# A minibinder against an amidase domain protein from Lactobacillaceae

The target was an N-acetylmuramoyl-L-alanine amidase domain-containing protein from Lactobacillaceae, possibly represented by just one domain. All structures and binding effects described here were inferred by computation, not observed in an experiment.

Target sequence: MEYRYGKPEGVVVHETANYNDSISGEINYAMNHYNSAFVHSYVDDSRIINVANTDLKCWGSGGGGNARFVQFEQVEVHSADSFASEVNNAAYYTAYLLNKYGLGVQTEQNGSGTIWSHHNVSQNLVDTDHTDPDGYWTTNANSFFGTGYNMATFTELVEYYYVQF

Starting design: MKNLKKKDSKKVKLKDILKFFYSKEQQKEVLSNLSDDEEIEIPIIEIDEDLDPEEIKELLEEIDKEK

Predicted complex (target, then binder):
């Protein structure tokens, strides 16, 4: 299935909400349930694994999001170093995708942008109640580093990599 | 034999990554203990779309061994 305009318009960042899980476990589940929901890629603290062709849409965030965006999941990790590595990998992959499709770097605002969270999609494109990855990022950044982490800070890291392509 | 395709890989300095996450107060100590040259690799791995379920299972077992 093609995107609404033949190519993606941005990227959606998810997280799995599975505390005791692994990237291989998530991929195995997705492969057995792909008719219900799936994303293009999975990210953990050491790898970015692409499981579906990003030139074609997936079923990760509802019709409006699926028609527009490459989507990936962050697997939940449990240490400061793993969390930093995972978010870093997610930001690099986001920059990689934006460069691949000739898109700019712009956090979602008022229904526009190239970098969306699943929470942004729920609020602005599909009337659902998903909030990821907000809580996962905020809780872990506070716990591990005494800081905040959100879409604005994520976008700064995406920009850091984007300018290096 | 089916392969993971390494589509792309990025090497980054560990200090550059950690400065995005630690507070300024923490950075003075944490970063001073790291080598300027220490790097990590960020591989992007593609799974072949033509793999059957058993091939995918074998691949996932291989992925688990490389962590």
């Amino acid at each position: 299935m093609e995107y609404r305009y033949g190519k993606p318009e941005g990227v959606v960042v998810h997280e799995t909400a599975n505390y005791n899980d692994s990237i291989s476990g998530e991929i195995n589940y997705a492969m057995n349930h792909y008719n219900s929901a799936f994303v293009h890629s999975y990210v953990d603290d050491s790898r970015i694994i692409n499981v579906a062709n990003t030139d074609l849409k997936c079923w990760g965030s509802g019709g409006g999001g699926n028609a527009r965006f490459v989507q990936f999941e962050q697997v939940e990790v449990h240490s400061a170093d793993s969390f930093a590595s995972e978010v870093n990998n997610a930001a690099y992959y986001t920059a990689y995708l934006l460069n691949k499709y000739g898109l700019g770097v712009q956090t979602e605002q008022n229904g526009s942008g190239t970098i969306w969270s699943h929470h942004n999609v729920s609020q602005n494109l599909v009337d659902t109640d998903h909030t990821d990855p907000d809580g996962y990022w905020t809780t872990n950044a506070n716990s591990f580093f005494g800081t905040g982490y959100n879409m604005a800070t994520f976008t700064e890291l995406v920009e850091y990599y984007y300018v290096q392509f | 034999m089916k392969n993971l395709k390494k589509k792309d890989s990025k090497k980054v300095k560990l200090k550059d990554i950690l400065k995005f996450f630690y507070s300024k107060e923490q950075q003075k100590e944490v970063l001073s203990n790291l080598s300027d040259d220490e790097e990590i690799e960020i591989p992007i791995i593609e799974i072949d779309e033509d793999l059957d379920p058993e091939e995918i299972k074998e691949l996932l077992e291989e992925i688990d061994k490389e962590k």

The 67-residue binder began with Phe20 and Phe21, on its first helix, against a hydrophobic patch that included the target's Val87, Phe145, Tyr149, Leu157 and Tyr160. Its first strand met the target's Tyr92 and Tyr161, its second ran beside the target's strand from Ile48 to Asn50, and its third helix lay on the target's Ile27, Asn28 and Met31. In each round a script made one or more swaps in the parent, the best design so far.

Round 1. Tyr22Asp, in the loop after the first helix, lowered predicted affinity. The tyrosine had rested against the target's Phe145, and the variant could not be placed reliably. A small, charged carboxylate was probably a poor partner for that aromatic ring.

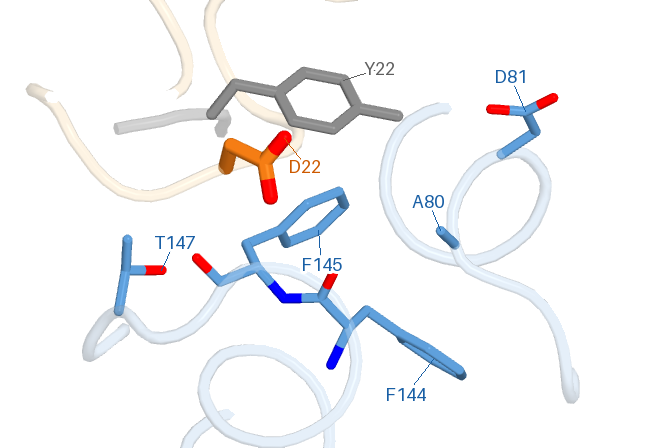
Tyr22Asp is overlaid on the parent's pose, with the old side chain gray, the new one orange and target residues, including Phe144 and Phe145, blue. These views use one predicted model apiece and draw its polar contacts as dashes; a bond that most other predictions lack is treated as absent in the text.

Round 2. Ile44Gln in the second strand and Ile56Gln in the third helix left predicted affinity about level, so the parent stayed. Like the isoleucines, Gln44 grazed the target's Ile48 and Gln56 lay against its Met31. Elsewhere, a backbone hydrogen bond to the target's Asn50 appeared and a bond to its Arg47 disappeared.

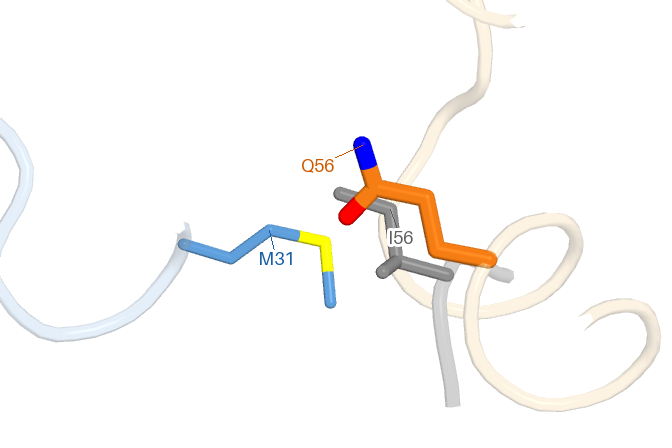
Ile56Gln is shown beside the target's Met31.

Round 3. Val12Leu in the first strand and Phe21Met in the first helix roughly tied with the parent and were not kept. The binder shifted, with Met21 retaining the target's Phe145 and Tyr149 but exchanging its other partners for Phe83 and Thr147. Leu12 reached the target's Tyr160, while the binder's Lys10 lost its contacts, so gains may have offset losses.

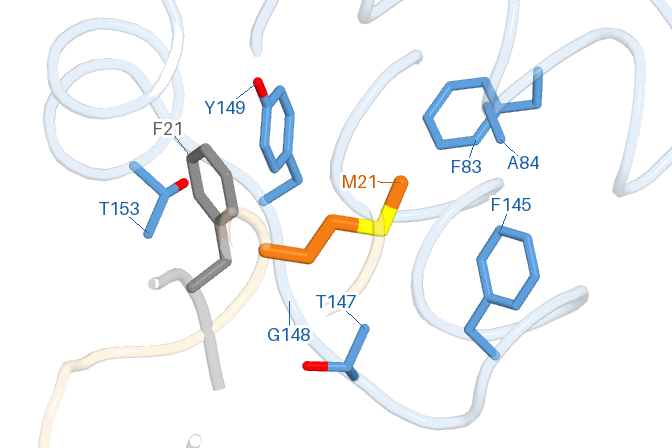
Phe21Met is shown near the target's Phe83, Phe145, Thr147 and Tyr149, with the parent overlaid on the new pose.

Round 4. The combination of Glu41Asp, Glu46Ser, Glu49Lys and Leu60Gln was inferior by the score. The first two positions, on the second strand, had made little or no contact, whereas Glu49 had touched the target's Asn53 and Leu60 its Ile27 and Asn28. No dependable pose emerged. Making Leu60 polar was one plausible cost, though no single swap could be blamed.

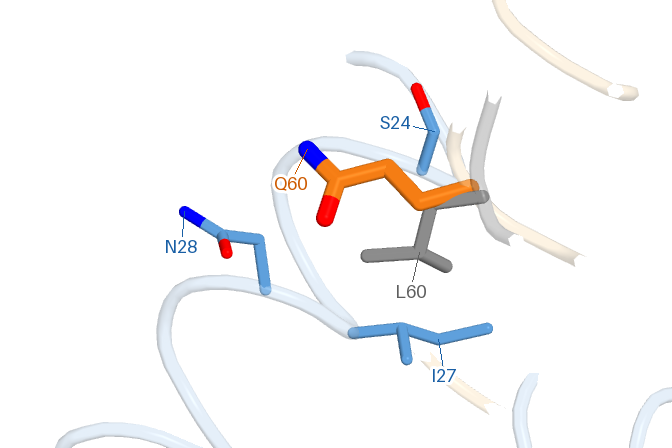
Leu60Gln is shown with the target's Ser24, Ile27 and Asn28.

Round 5. With Phe21Asp and Leu60Trp, predicted affinity was far lower. Phe21 had sat among the target's Ala84, Val87, Phe145, Tyr149 and Leu157, where a carboxylate would be expected to shed water with little compensation. Tryptophan might also have crowded the target's Ile27, but the variant's placement was too uncertain to tell.

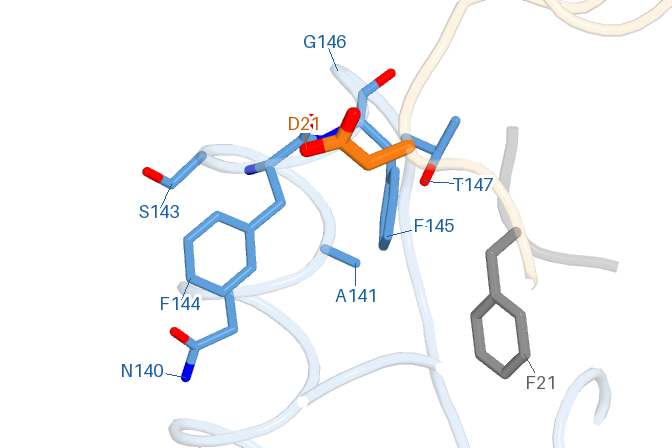
Phe21Asp is overlaid on the parent's pose near the target's Phe144, Phe145 and Thr147.

Round 6. Ile17Glu in the first helix, paired with the loop swap Glu49Ala, was far inferior by the score. The old residues had leaned on the target's Asn88 and Asn53, respectively, and the variant found no convincing position. A charge one turn from the binder's two interface phenylalanines may have disrupted that hydrophobic face, although it was never tested alone.

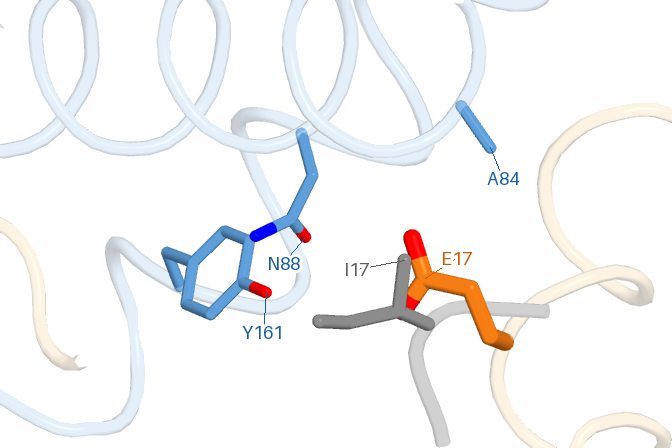
Ile17Glu is shown with the target's Ala84, Asn88 and Tyr161.

Round 7. Pro43Arg, in the second strand, raised predicted affinity and gave a new parent. Proline had rested on the target's Ser46 and Arg47, whereas arginine hydrogen-bonded to the Ser46 backbone and paired its own backbone with the target's Ile48. Proline lacks an amide hydrogen, so replacing it probably eased strand pairing, enough to outweigh a positive charge near the target's Arg47.

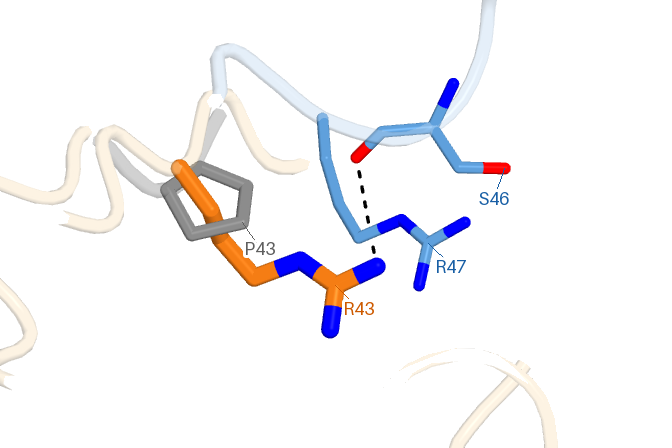
Pro43Arg is shown beside the target's Ser46 and Arg47.

Round 8. Phe21Leu, Gln26Leu, Leu60Phe and Lys67Gln made no clear difference to the score and were set aside. Leu21 covered less of the hydrophobic patch, Leu26 in the second helix lost the hydrogen bond to the target's Phe145, and terminal Gln67 gave up salt bridges to its Asp44 and Asp45. Phe60 spread onto the target's Ile23, Arg47 and Ile49, perhaps compensating.

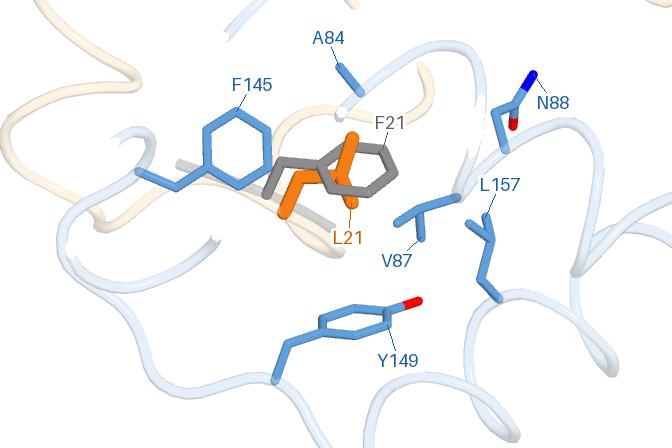
Phe21Leu is shown among the target's Ala84, Val87, Phe145, Tyr149 and Leu157.

Round 9. After Val12Leu, Gln26Met, Glu41Tyr and Arg43Ala, predicted affinity was essentially unchanged, and the parent stood. Leu12 and Tyr41 made only glancing contacts, Met26 left the target's Phe145, and Ala43 lost the hydrogen bonds to its Ser46 and Ile48. New contacts elsewhere, including the binder's Ile17 against the target's Ala84, may have balanced these losses.

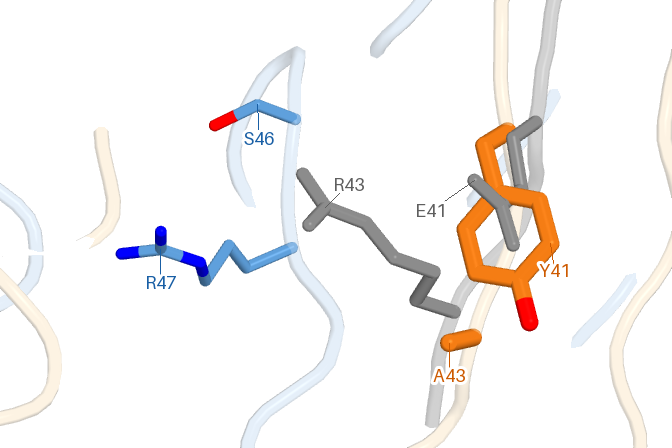
Arg43Ala and Glu41Tyr are shown with the target's Ser46 and Arg47.

Round 10. Asp16Tyr, Phe20His, Arg43Asp and Leu51Glu scored about as the parent did and were not retained. On the first helix, Tyr16 settled against the target's Tyr160, while His20 left that ring and hydrogen-bonded to the target's Tyr149. Glu51 stayed clear of the interface, and Asp43 only brushed the target's Ile48. With round 9, this hinted that removing proline had mattered more than adding arginine, though the accompanying swaps blurred the comparison.

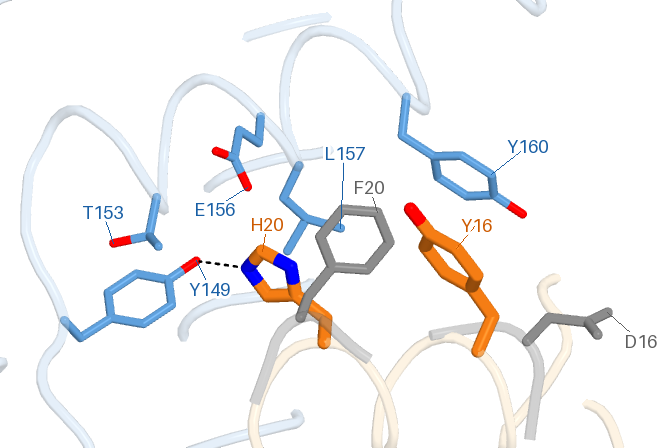
Phe20His and Asp16Tyr are shown with the target's Tyr149, Thr153, Leu157 and Tyr160.

Round 11. Asp8Lys, in the first strand, was superior by the score and was carried forward. Aspartate had hydrogen-bonded to the target's Tyr92 and touched both that ring and Tyr96. Lysine directed its bond and its packing to Tyr96. Its long chain probably suited a tyrosine, offering methylene groups to the ring and an amine to the hydroxyl.

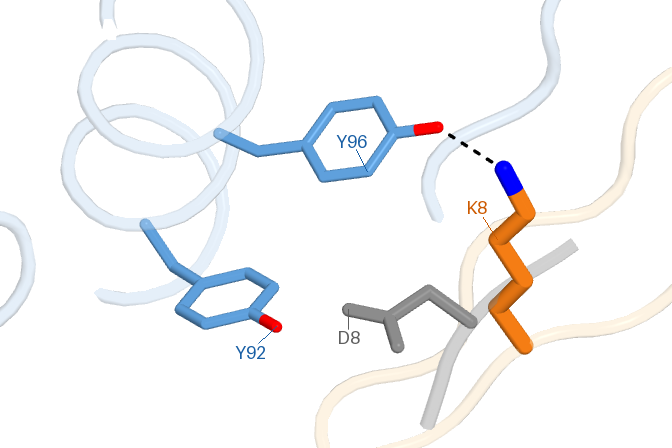
Asp8Lys is shown beside the target's Tyr92 and Tyr96.

Round 12. Ile44Phe, in the second strand, gave lower predicted affinity and was dropped. Isoleucine had fitted among the target's Ile48, Tyr92, Tyr93 and Tyr96. Phenylalanine traded the Tyr92 contact for the target's Asn50, and the binder's Lys8 and Lys10 each lost an interaction. Since glutamine had been tolerated here in round 2, the bulk of the rigid ring was the likelier problem.

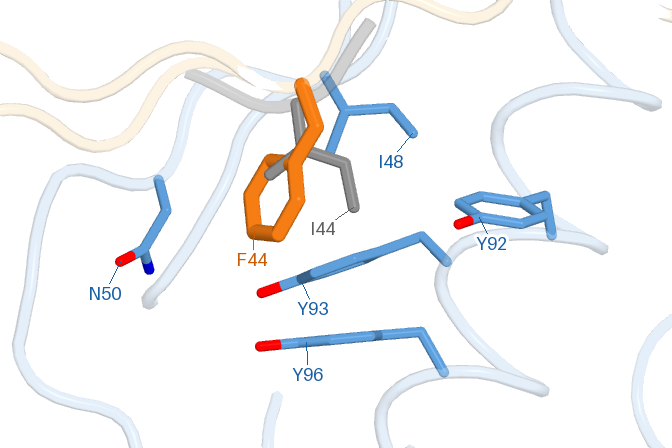
Ile44Phe is shown among the target's Ile48, Asn50, Tyr92, Tyr93 and Tyr96.

Round 13. Ile56Val, in the third helix, was neutral by the score and was not adopted. Valine still reached the target's Met31, as isoleucine and glutamine had, suggesting that this contact made few demands on the side chain.

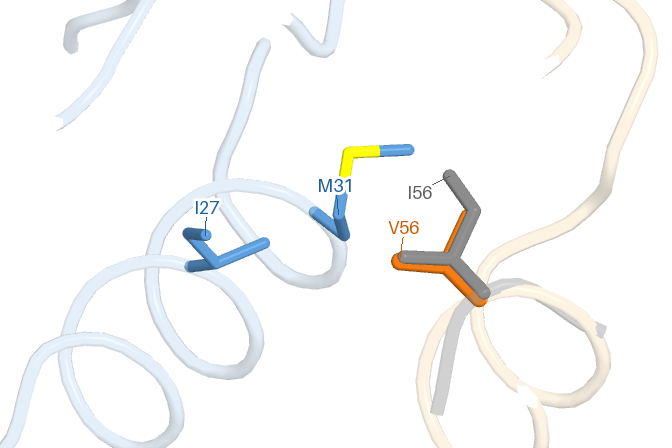
Ile56Val is shown with the target's Ile27 and Met31.

Round 14. Leu14Lys in the first helix, together with Ile56Val, produced higher predicted affinity, and both swaps entered the parent. Leu14 had made no lasting contact, but lysine formed a salt bridge with the target's Asp81. Val56 remained on the target's Met31. Because valine alone had been neutral in the same parent, the gain pointed to Lys14, probably through its new charge pair.

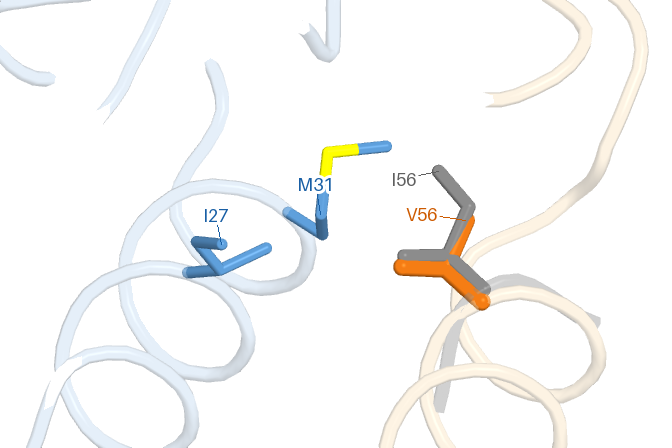
Ile56Val, one of this round's swaps, is shown near the target's Ile27 and Met31.

Round 15. Ile63Leu, late in the third helix, scarcely moved predicted affinity, and the parent was retained. Both isomers only skimmed the target's Arg47, so the change in branching presumably had little to act on.

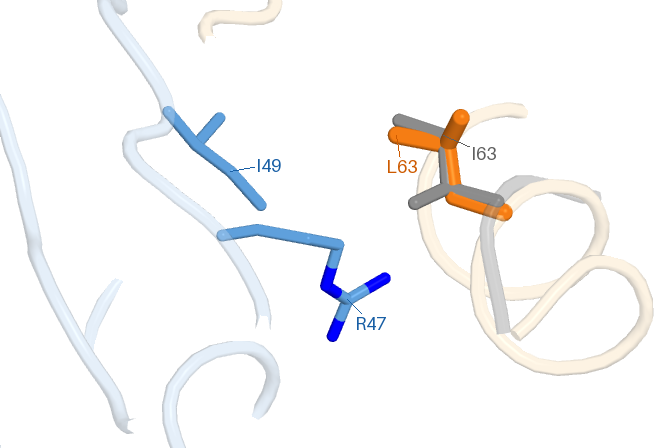
Ile63Leu is shown with the target's Arg47 and Ile49.

Round 16. Leu34Val, Ile40Leu, Glu49Pro and Leu59Val were jointly superior by the score, and all were kept. Binder positions 34 and 59 stayed off the target, and position 40 still grazed its Ser85 and Asn88. In the loop after the second strand, Pro49 rested on the target's Ala52, whereas glutamate had hydrogen-bonded to its Asn53. Proline may have stiffened the loop, but the contacts did not establish which swap helped.

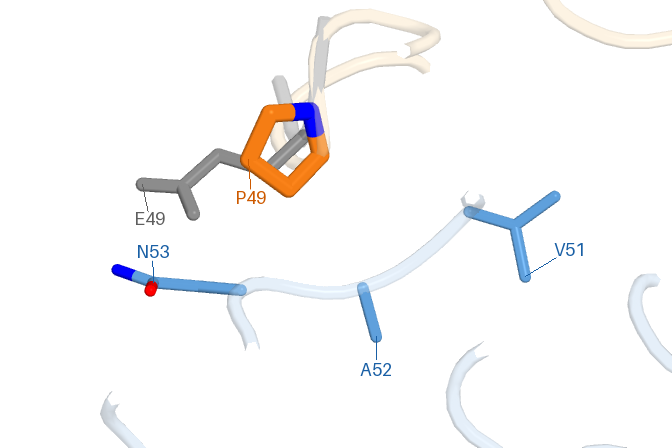
Glu49Pro is shown beside the target's Val51, Ala52 and Asn53.

Round 17. With Lys57Arg in the third helix, predicted affinity held steady, so lysine stayed. Both long, positive side chains lay against the target's Asn28, and the guanidinium group found no additional partner.

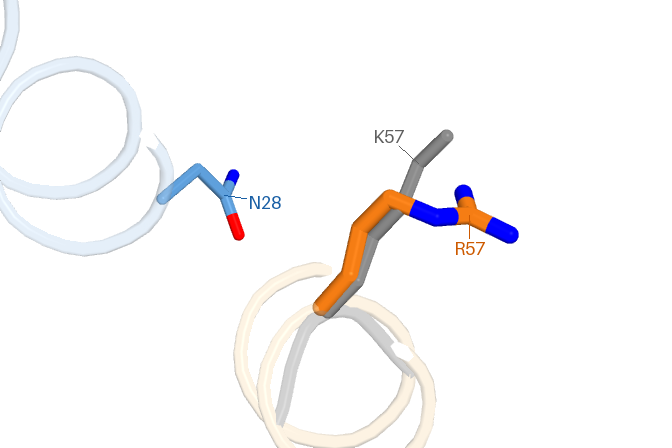
Lys57Arg is shown next to the target's Asn28.

Round 18. Pro53Ala, early in the third helix, was comparable to the parent by the score and was not taken up. Alanine preserved the contact with the target's Met31, for which a small nonpolar side chain apparently sufficed.

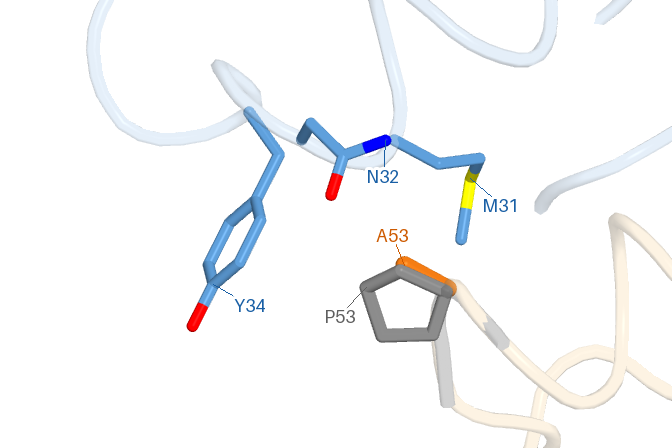
Pro53Ala is shown with the target's Met31, Asn32 and Tyr34.

Round 19. The loop swap Asp50Asn and the terminal swap Lys67Arg left predicted affinity much as it was, and neither was kept. Binder position 50 had no stable contact in either form. Arg67 lay more fully against the target's Arg47 than lysine had, but repulsion between their charges may have cancelled any benefit.

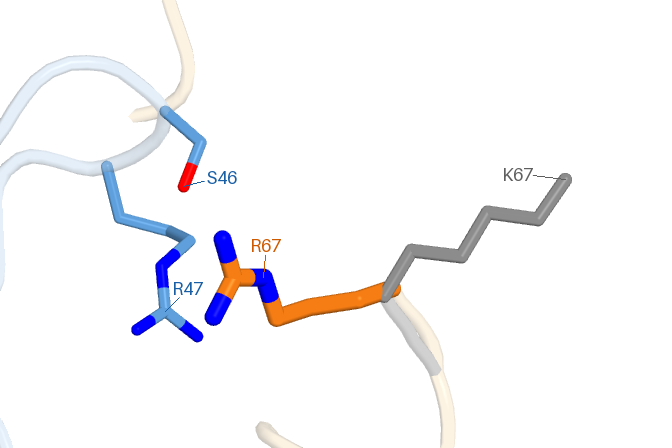
Lys67Arg is shown near the target's Ser46 and Arg47.

The best design came from round 16 and carried Asp8Lys, Leu14Lys, Leu34Val, Ile40Leu, Pro43Arg, Glu49Pro, Ile56Val and Leu59Val. It was far superior to the start by the score, and its interface was predicted with confidence.

Final design: MKNLKKKKSKKVKKKDILKFFYSKEQQKEVLSNVSDDEELEIRIIEIDPDLDPEEVKEVLEEIDKEK

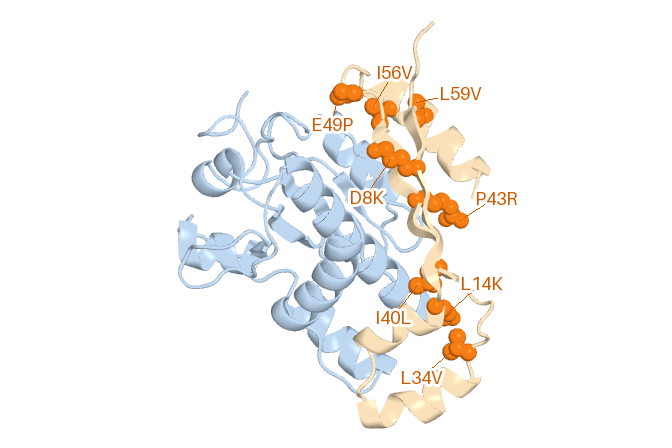
The final complex is shown with the target pale blue, the binder pale orange and the side chains that differ from the start as orange spheres.

The predictions favored a hydrophobic face built from the binder's Ile17, Phe20, Phe21 and Tyr22, set against the target's surface around Val87, Asn88, Phe145 and Leu157. Methionine or leucine at position 21 and histidine at 20 were tolerated alongside other swaps. They also favored a second strand able to pair with the target's Ile48 and Asn50 through the backbone of binder positions 43, 45 and 47, with a moderately sized side chain such as isoleucine at 44.

Around that core, the models preferred lysine at binder position 8 for the target's Tyr96 and at 14 for its Asp81. Proline at 49 belonged to a favorable combination. On the third helix, leucine or phenylalanine at 60 suited the target's Ile27, Asp64 bonded to the target's Ser24 and Arg47, and positions 53, 56, 57 and 63 accepted modest changes.

The clearest things to avoid in the binder, by these predictions, were aspartate at 22, proline at 43 and phenylalanine at 44. Acidic residues at 17 or 21 accompanied the largest losses, and glutamine or tryptophan at 60 also appeared only in inferior variants, although each of these was tested only in combination.